# Minibinder design review: a Rieske domain-containing protein

Target, a Rieske domain-containing protein: MAFARTAKTNEITAGTIREFQVEGKAIALANVGGKYYAINNTCLHRGGPLGQGVLNGTIVTCPWHGWEYDVTTGKVKQNPAVGVDCYPVEVRGEDIFVDAG

Starting minibinder, 94 residues: SAEIFEAQLEALEKIQGMPEEEAKKAFEKVEDEYHEAMKEAYEKDPEFFRKQLRIRVRVVKAQQRVQFRLAGSEEGFAEAIQEAVEEYREAVNQ

Here is the predicted structure of the unmutated complex.
């Protein structure tokens, strides 16, 4: 997989997380203090949309059942032995590119 | 919407009065119904949860604690249910 243009920098305000599609895969793209992180959008519990969650620092809370993920590692806060995939992110000008594998 | 929170509060209040093993089985069914309601609400309006996030964070975290008590067979299931009821009551009354 190669980097695909995924979003504009102005679509994701600092301290927020949003859903995007990258070549048919749903990802959650977080802006943590001006640095961007991408993880798989699908909560391991029962499929909740992480990009519709609440971001606090590096931790996103899934909106359906409250599972918490560190967006920098993809790991579940309550059980760090498991996690969702993380994807490389590059900012090129005003565009954000993600390599979703 | 507030209707999902009201339905969840009512269900959790019923569970509070049950013996623990019965309450755990009832909670699994309550979780399934809650899940289907949340999925349906998300499918209708994907931005739905963004609009409600502040209030919802507290209630979903309380529910998550019940889920982990149940899955881990840890003590404190009844206490976690009580905490969830309190959070849902606050959310419904706002």
């Amino acid at each position: 997989m190669a980097f695909a243009r995924t979003a504009k920098t102005n679509e994701i305000t600092a301290g927020t997380i949003r859903e995007f599609q990258v070549e048919g895969k749903a990802i959650a793209l977080a802006n943590v203090g001006g640095k961007y992180y991408a993880i798989n959008n699908t909560c391991l519990h029962r499929g909740g949309p992480l990009g519709q969650g609440v971001l606090n620092g590096t931790i996103v809370t899934c909106p359906w059942h409250g599972w918490e993920y560190d967006v920098t590692t993809g790991k579940v806060k309550q059980n760090p032995a498991v996690g969702v995939d993380c994807y490389p992110v590059e900012v090129r000008g005003e565009d954000i590119f993600v390599d979703a594998g | 919407s507030a209707e999902i929170f009201e339905a969840q509060l009512e269900a959790l209040e019923k569970i509070q009065g049950m013996p623990e093993e019965e309450a755990k089985k009832a909670f699994e069914k309550v979780e399934d119904e809650y899940h289907e309601a949340m999925k349906e609400a998300y499918e209708k309006d994907p931005e739905f949860f963004r609009k409600q996030l502040r209030i919802r964070v507290r209630v979903v975290k309380a529910q998550q604690r019940v889920q982990f008590r149940l899955a881990g067979s840890e003590e404190g299931f009844a206490e976690a249910i009580q905490e969830a009821v309190e959070e849902y009551r606050e959310a419904v009354n706002q």

The site centers on target P63, W64, H65 and G66, where a loop runs into a strand. Binder helix 2 lies against target W64 and H65, with polar links to target E19 and R46. Helix 3 reaches from target R18 and Q52 to target W67 and E68.

None of these binders has been made or assayed, so all structures and outcomes are predictions. Each design is compared with its parent, the best design so far. Residues belong to the binder unless marked as the target's.

## 1. Y34L, M38F, K39V, R50L

With Y34L, M38F, K39V and R50L, the design is inferior by the score. In the parent, Y34 hydrogen-bonds to the backbone of target W64, M38 and K39 rest against that tryptophan, and R50 meets target R18 and Q52. Leucine at 34 cannot make the hydroxyl's bond, but the design has no reliable pose, so the cause remains open.

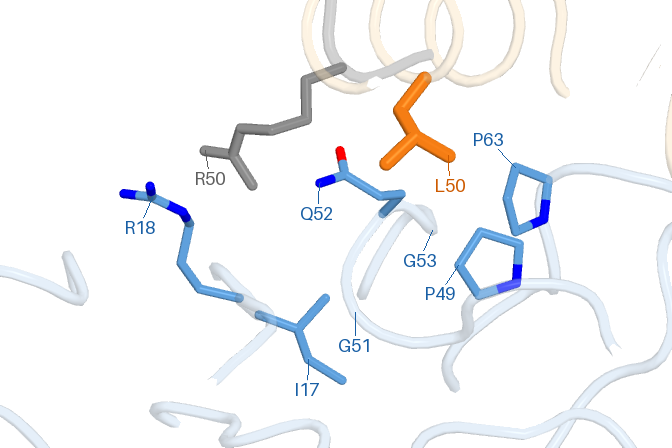
R50L on the parent's pose, old side chain in gray and new in orange, with target residues including R18 and Q52 in blue. The close-ups each come from a single predicted structure, whose polar contacts are dashed; the discussion ignores those that don't recur across predictions.

## 2. V60H

V60H alone is far inferior by the score. V60 sits against target G66, and the histidine design cannot be placed with confidence. Glycine lets a helix approach closely, so a larger, polar ring probably lacks room here.

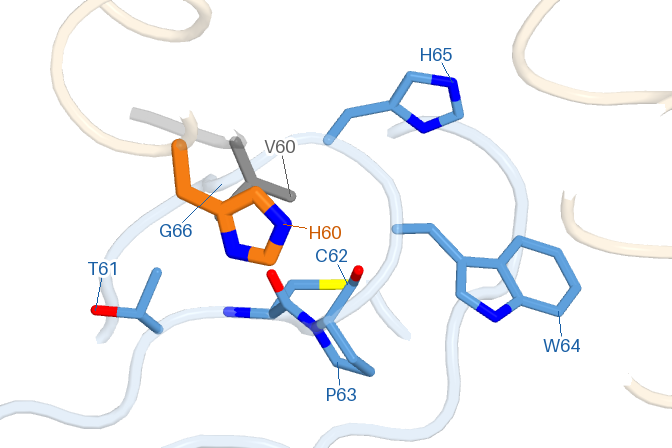
V60H with the target stretch from T61 to G66.

## 3. F49Y

The F49Y design is inferior by the score. F49 lies against target P63 and W64, whereas the tyrosine's placement is uncertain. The only addition is a hydroxyl, which may be costly to bury against these largely nonpolar rings.

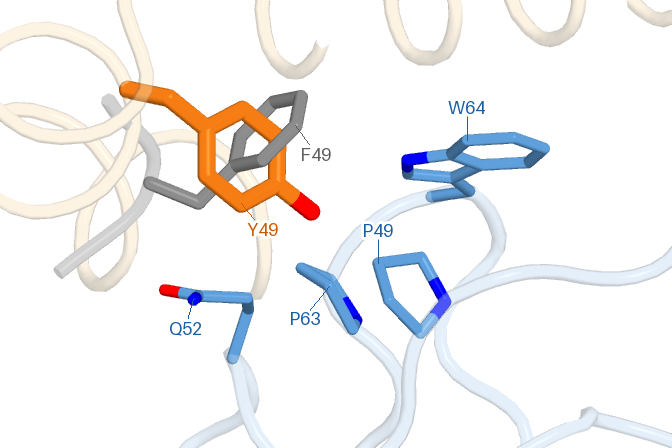
F49Y on the parent's pose, with target P49, Q52, P63 and W64.

## 4. G17K, M38Y, L53A, Q64R

Together, G17K, M38Y, L53A and Q64R are superior by the score, and this design becomes the parent. R64 keeps the glutamine's hydrogen bond to the backbone of target G66, adding a salt bridge to target E68 and a hydrogen bond to target Q78. Y38 takes over the contact with target W64, A53 gives up the leucine's contacts with target G53 and V54, and position 17 stays off the interface.

The pose shifts: R50 and Q63 gain bonds to the target backbone, while E31 and Y34 lose their hydrogen bonds. Arginine's reach and charge plausibly help, though no replacement is isolated.

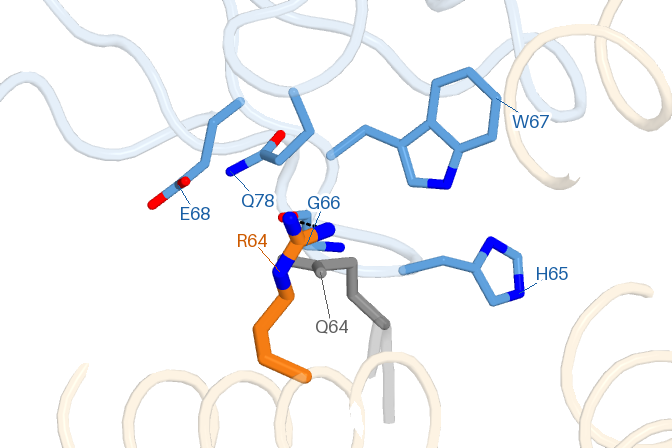
Q64R with target G66, E68 and Q78.

## 5. V92L

By the score, V92L is far inferior to the new parent. V92, near the end of helix 4, has no lasting contact with the target, yet the leucine design lacks a dependable pose. The contacts do not explain this.

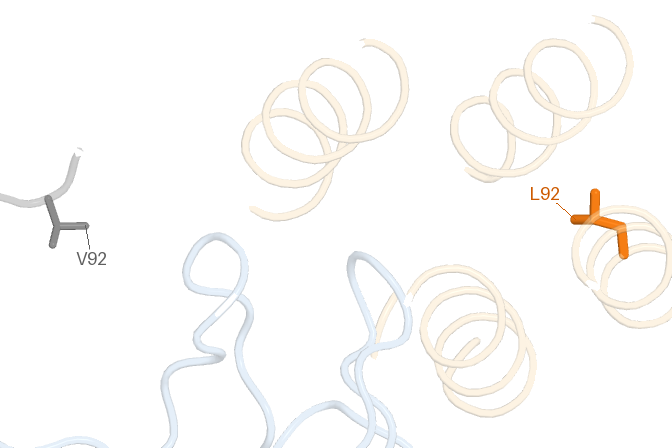
V92L on the parent's pose, with no target residue close enough to draw.

## 6. Y42L, E47N, R56L, Q67Y

Combining Y42L, E47N, R56L and Q67Y gives a design far inferior by the score. In the parent, Y42 hydrogen-bonds to target E19, E47 to target Q52, and R56 to the backbone of target P63 and W64. Q67 only grazes the site. Neither leucine side chain can form such bonds, which may be why no clear pose emerges.

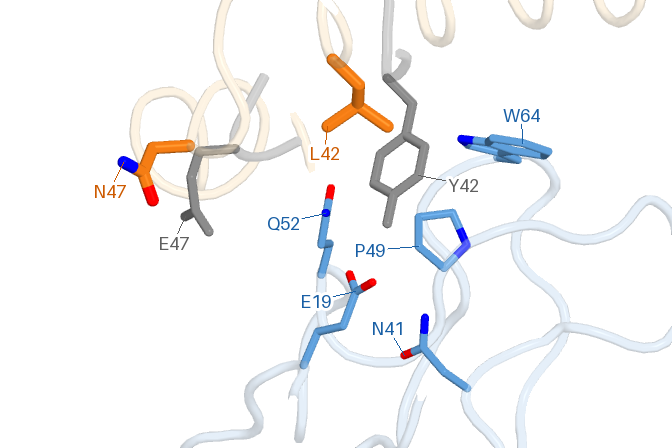
Y42L and E47N with target E19, P49, Q52 and W64.

## 7. K39E, E47D, A78V, V85L

The design carrying K39E, E47D, A78V and V85L is far inferior by the score. E39 rests on target W64, and D47 preserves the bond to target Q52. On helix 4, V78 adds contact with target Q78 but loses the alanine's backbone bond to target N79, while L85 loses the valine's contact with target W67. I81 and Y88 also shed contacts, suggesting that the bulkier side chains keep this helix from seating closely.

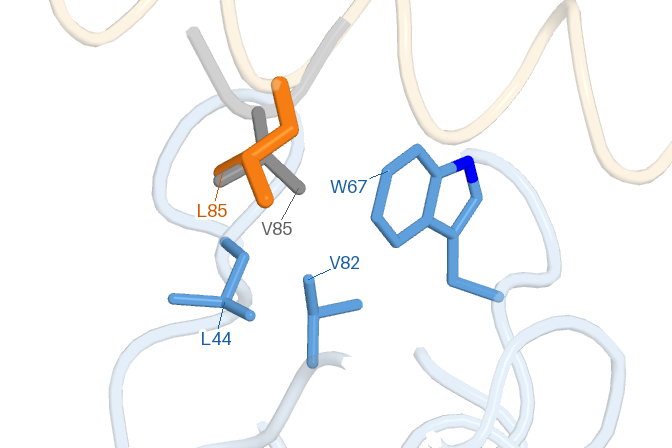
V85L with target L44, W67 and V82.

## 8. Q8M, I81L, Y88F

Q8M, I81L and Y88F leave the design far inferior by the score. The parent's I81 nestles among target W67, V76, Q78 and N79, and Y88 covers the target loop from L44 to G47. In the shifted pose neither replacement keeps a stable contact, and Y42 loses its bond to target E19. Position 8 is off the interface in both. Branching at 81 or the hydroxyl at 88 may matter, but their effects cannot be separated.

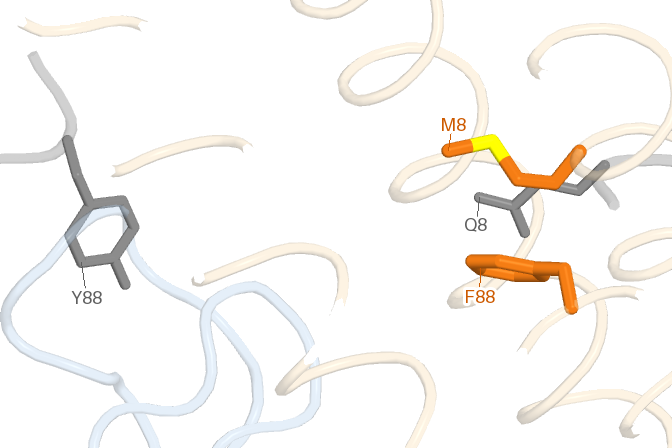
Y88F and Q8M, with the parent laid onto the new pose and no target residue within drawing range.

## 9. R56F, I81F, Y88Q

With R56F, I81F and Y88Q, the result is inferior by the score. F56 trades the arginine's bonds to the target backbone for nonpolar contact with target V54 and P63. F81 reaches target L44 and H45, while Q88 only skims the loop that tyrosine covers. The salt bridge from D32 to target R46 also disappears. New contacts, including hydrogen bonds from helix 2, apparently fail to offset these losses.

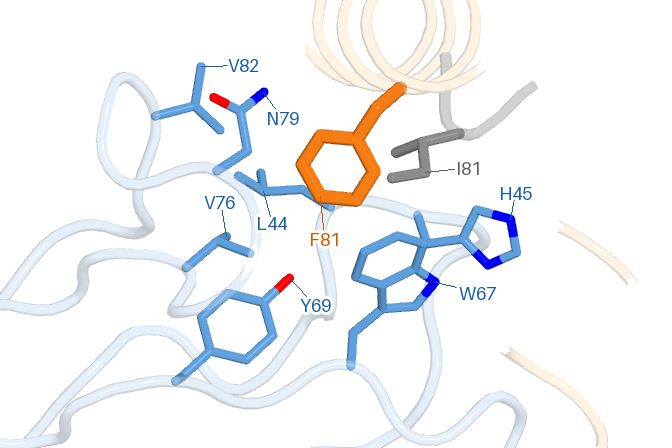
I81F, with the parent laid onto the new pose, among target L44, H45, W67, V76 and V82.

## 10. Y42L, E47K, Y88W

The set Y42L, E47K and Y88W is far inferior by the score. No trustworthy pose is available, so any explanation rests on the parent. Leucine removes the hydroxyl that bonds to target E19, lysine reverses the charge beside target Q52, and tryptophan may crowd the target loop from L44 to G47. Any of these could contribute.

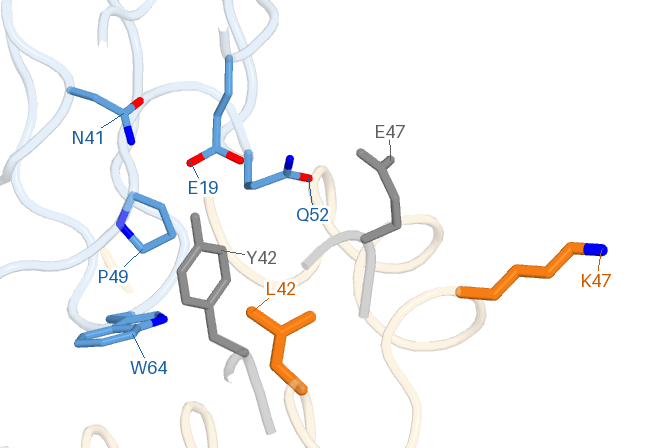
Y42L and E47K on the parent's pose, with target E19, P49, Q52 and W64.

## 11. E31F, Y38M, Y88F

By the score, E31F, Y38M and Y88F together are far inferior. E31 is marginal to the parent's interface, but Y38 meets target W64 and Y88 lies along the target loop around H45. The new pose is unresolved. Sharing Y88F with design 8 hints that the hydroxyl is useful, although both designs carry other replacements.

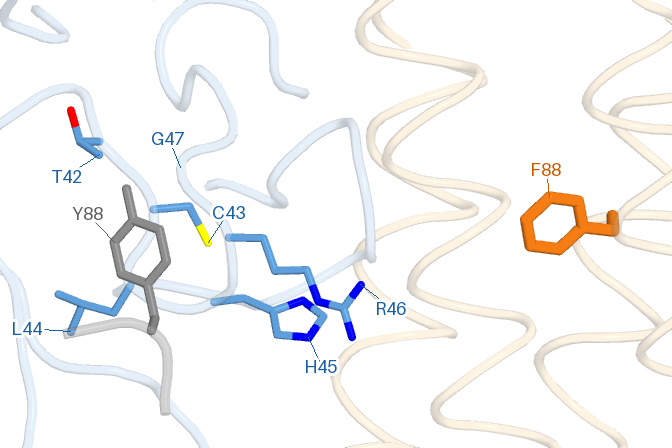
Y88F on the parent's pose, with the target loop from T42 to G47.

## 12. E31Y, D32S, Q67H

The E31Y, D32S and Q67H design is far inferior by the score. Y31 makes fuller contact than the glutamate, resting on target H45 and H65. However, S32 loses the salt bridge to target R46, and H67 loses the glutamine's faint contacts. The missing charge pair is a plausible cause, though it is not tested alone.

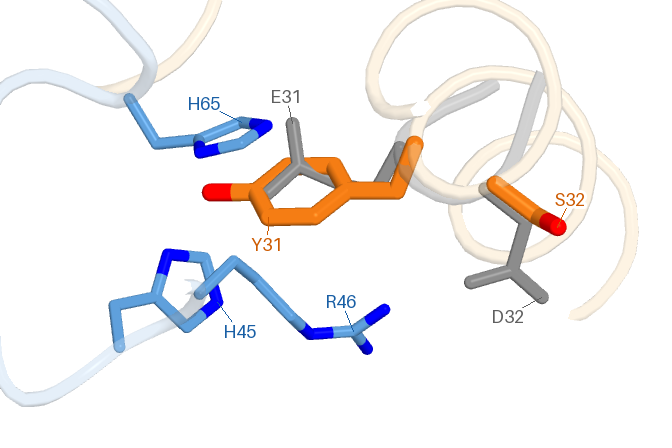
E31Y and D32S with target H45, R46 and H65.

## 13. Y38M, A53L, R64Q

Y38M, A53L and R64Q restore three starting residues and are inferior by the score. Q64 still bonds to the backbone of target G66 but lacks the arginine's links to target E68 and Q78. M38 stays on target W64, and L53 regains target G53. As the pose shifts, Y34 recovers its bond to the target backbone while R50 and Q63 lose theirs. The gain in design 4 thus appears to need at least one of these three positions, beyond G17K.

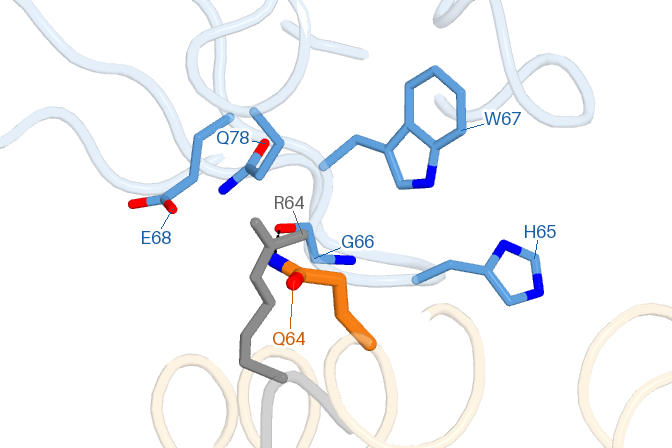
R64Q with target G66, E68 and Q78.

## 14. A37L, Q52L, R54A

With A37L, Q52L and R54A, the design is superior by the score and becomes the parent. None of these binder positions holds a contact with the target before or after, but Y38 gains a hydrogen bond to the backbone of target W64. Leucine and alanine suit helices and may improve the binder's internal packing, an indirect effect that the contacts cannot confirm.

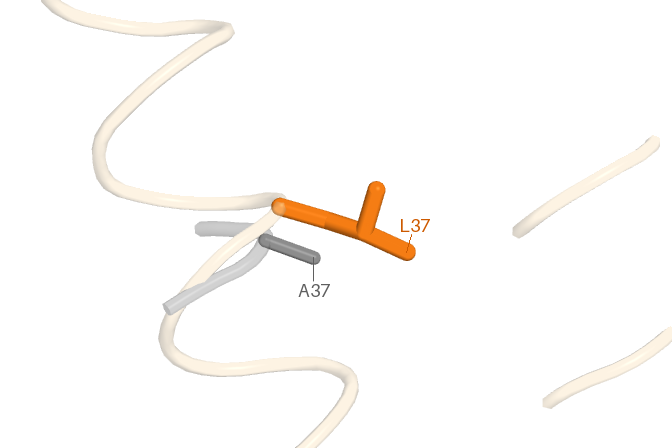
A37L, with no target residue near enough to show.

## 15. Q82M

Q82M is about level with the parent by the score and is not carried forward. Q82 brushes target N79, A81 and V82, whereas methionine settles against target V82. Elsewhere, R50 loses its bonds to the target backbone and R64 loses some contact with target G66. The gain and losses may cancel.

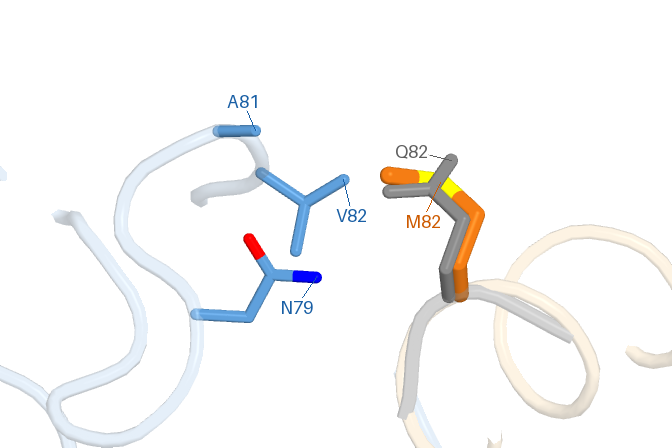
Q82M with target N79, A81 and V82.

## 16. Y38L

The single replacement Y38L is inferior by the score. Leucine still touches target W64 but loses the tyrosine's bond to that residue's backbone and its contact with target H65. Nonpolar contact alone seems to serve this position less well than a ring bearing a hydrogen-bonding group.

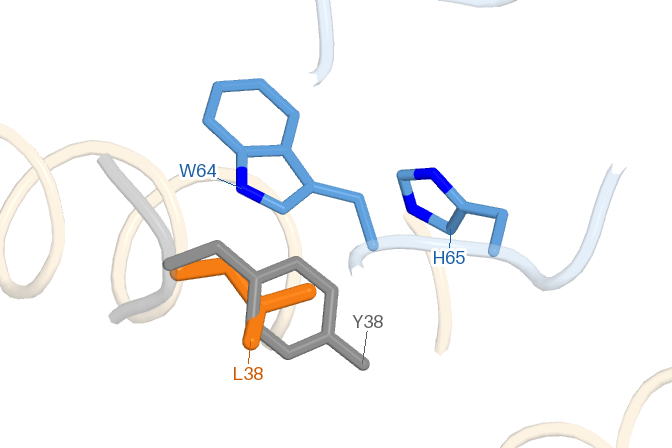
Y38L with target W64 and H65.

## 17. Q67R

Q67R is superior by the score and joins the parent. Both glutamine and arginine hydrogen-bond to the backbone of target H65, and the only other change is reduced contact between R64 and target G66. A charged donor may suit that backbone better, but the contacts alone do not account for the gain.

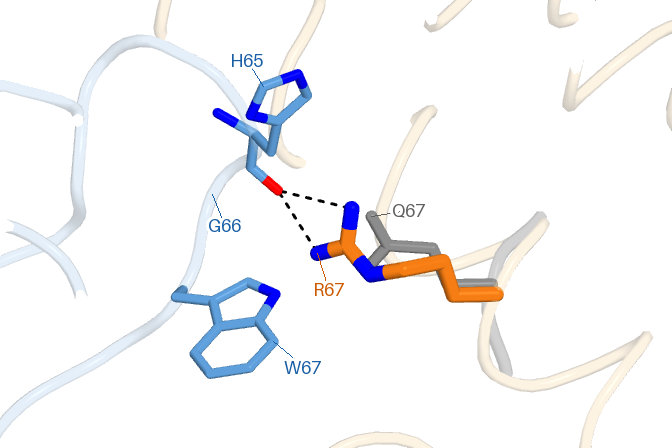
Q67R with target H65, G66 and W67.

## 18. F5R

On its own, F5R is far inferior by the score. F5, on helix 1, makes no consistent contact with the target, yet the arginine design cannot be positioned reliably. Exchanging an aromatic ring for a charge may disturb the binder's own fold.

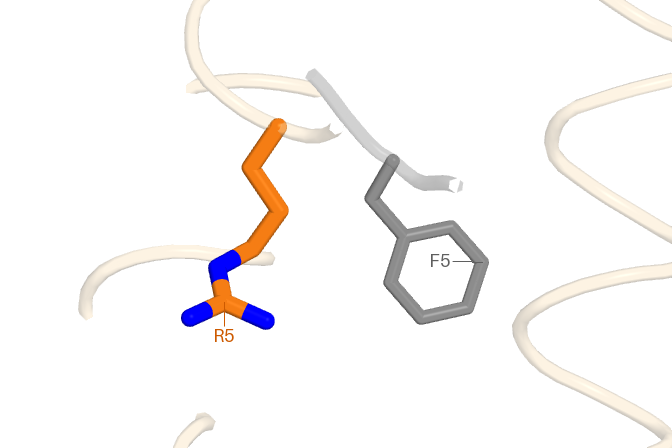
F5R, with no target residue close enough to appear.

## 19. Y38D, R50Q, Q63R

Y38D, R50Q and Q63R make the design far inferior by the score. D38 and R63 keep only glancing contacts, each losing a bond to the backbone of target W64. Q50 removes the positive charge near target R18 and meets target Q52, but forfeits the bonds to the backbone of target I17 and G51. The pose shifts, and E47 and R56 lose their hydrogen bonds too. These losses probably outweigh any relief of charge repulsion.

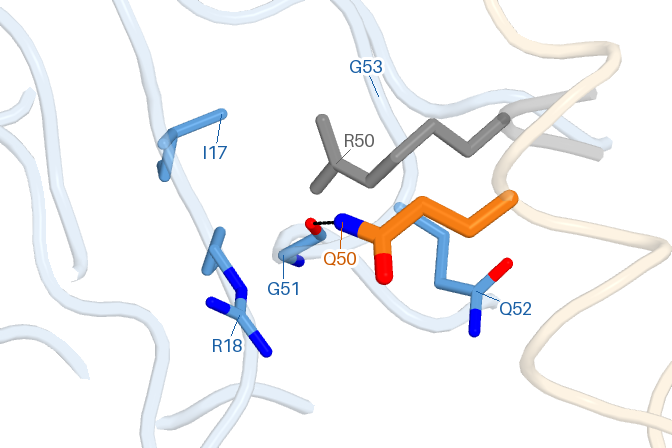
R50Q with target I17, R18, G51 and Q52.

## The resulting binder

Design 17 is the best overall and is far superior to the start by the score. It carries G17K, M38Y, L53A and Q64R from design 4, A37L, Q52L and R54A from design 14, and Q67R. Its interface, spanning helices 2, 3 and 4, is predicted with confidence.

Final sequence: SAEIFEAQLEALEKIQKMPEEEAKKAFEKVEDEYHELYKEAYEKDPEFFRKLAAIRVRVVKAQRRVRFRLAGSEEGFAEAIQEAVEEYREAVNQ

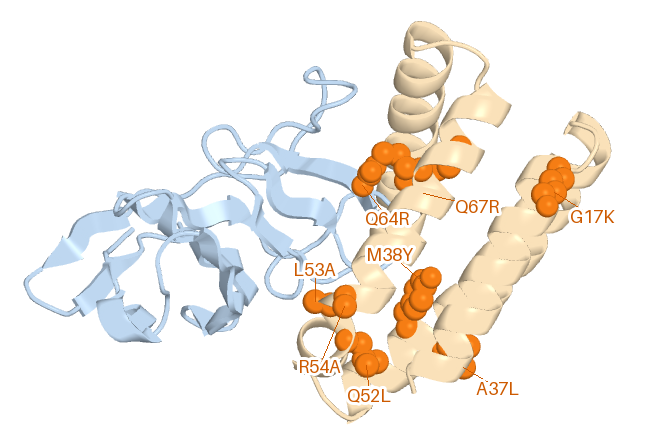
The whole final complex, target in pale blue and binder in pale orange, with side chains that differ from the start as orange spheres.

## What this target wants

The predictions favor aromatic side chains around target W64, supplied by H35, Y38, Y42 and F49. Hydroxyls appear useful where they have partners, as with Y38 at the backbone of target W64 and Y42 at target E19. Single replacements support tyrosine over leucine at 38, phenylalanine over tyrosine at 49, and compact valine over histidine at 60.

They also favor long hydrogen-bond donors along the target backbone from P63 to G66, here R56, Q63, R64 and R67. Salt bridges join D32 to target R46 and R64 to target E68, while E47 bonds to target Q52 and R50 to the backbone of target I17 and G51. Among these, only the preference for R67 is isolated.

On helix 4, the modelled fit favors small A78, branched I81 and V85 against target W67, and Y88 over the target loop from L44 to G47, though this evidence comes from combined replacements.

The predictions argue against adding bulk where helices approach the target closely, and against trading hydrogen bonds or salt bridges for nonpolar contact. Positions outside the interface also need care: L37, L52 and A54 are favored as a group, and F5 and V92 are best retained.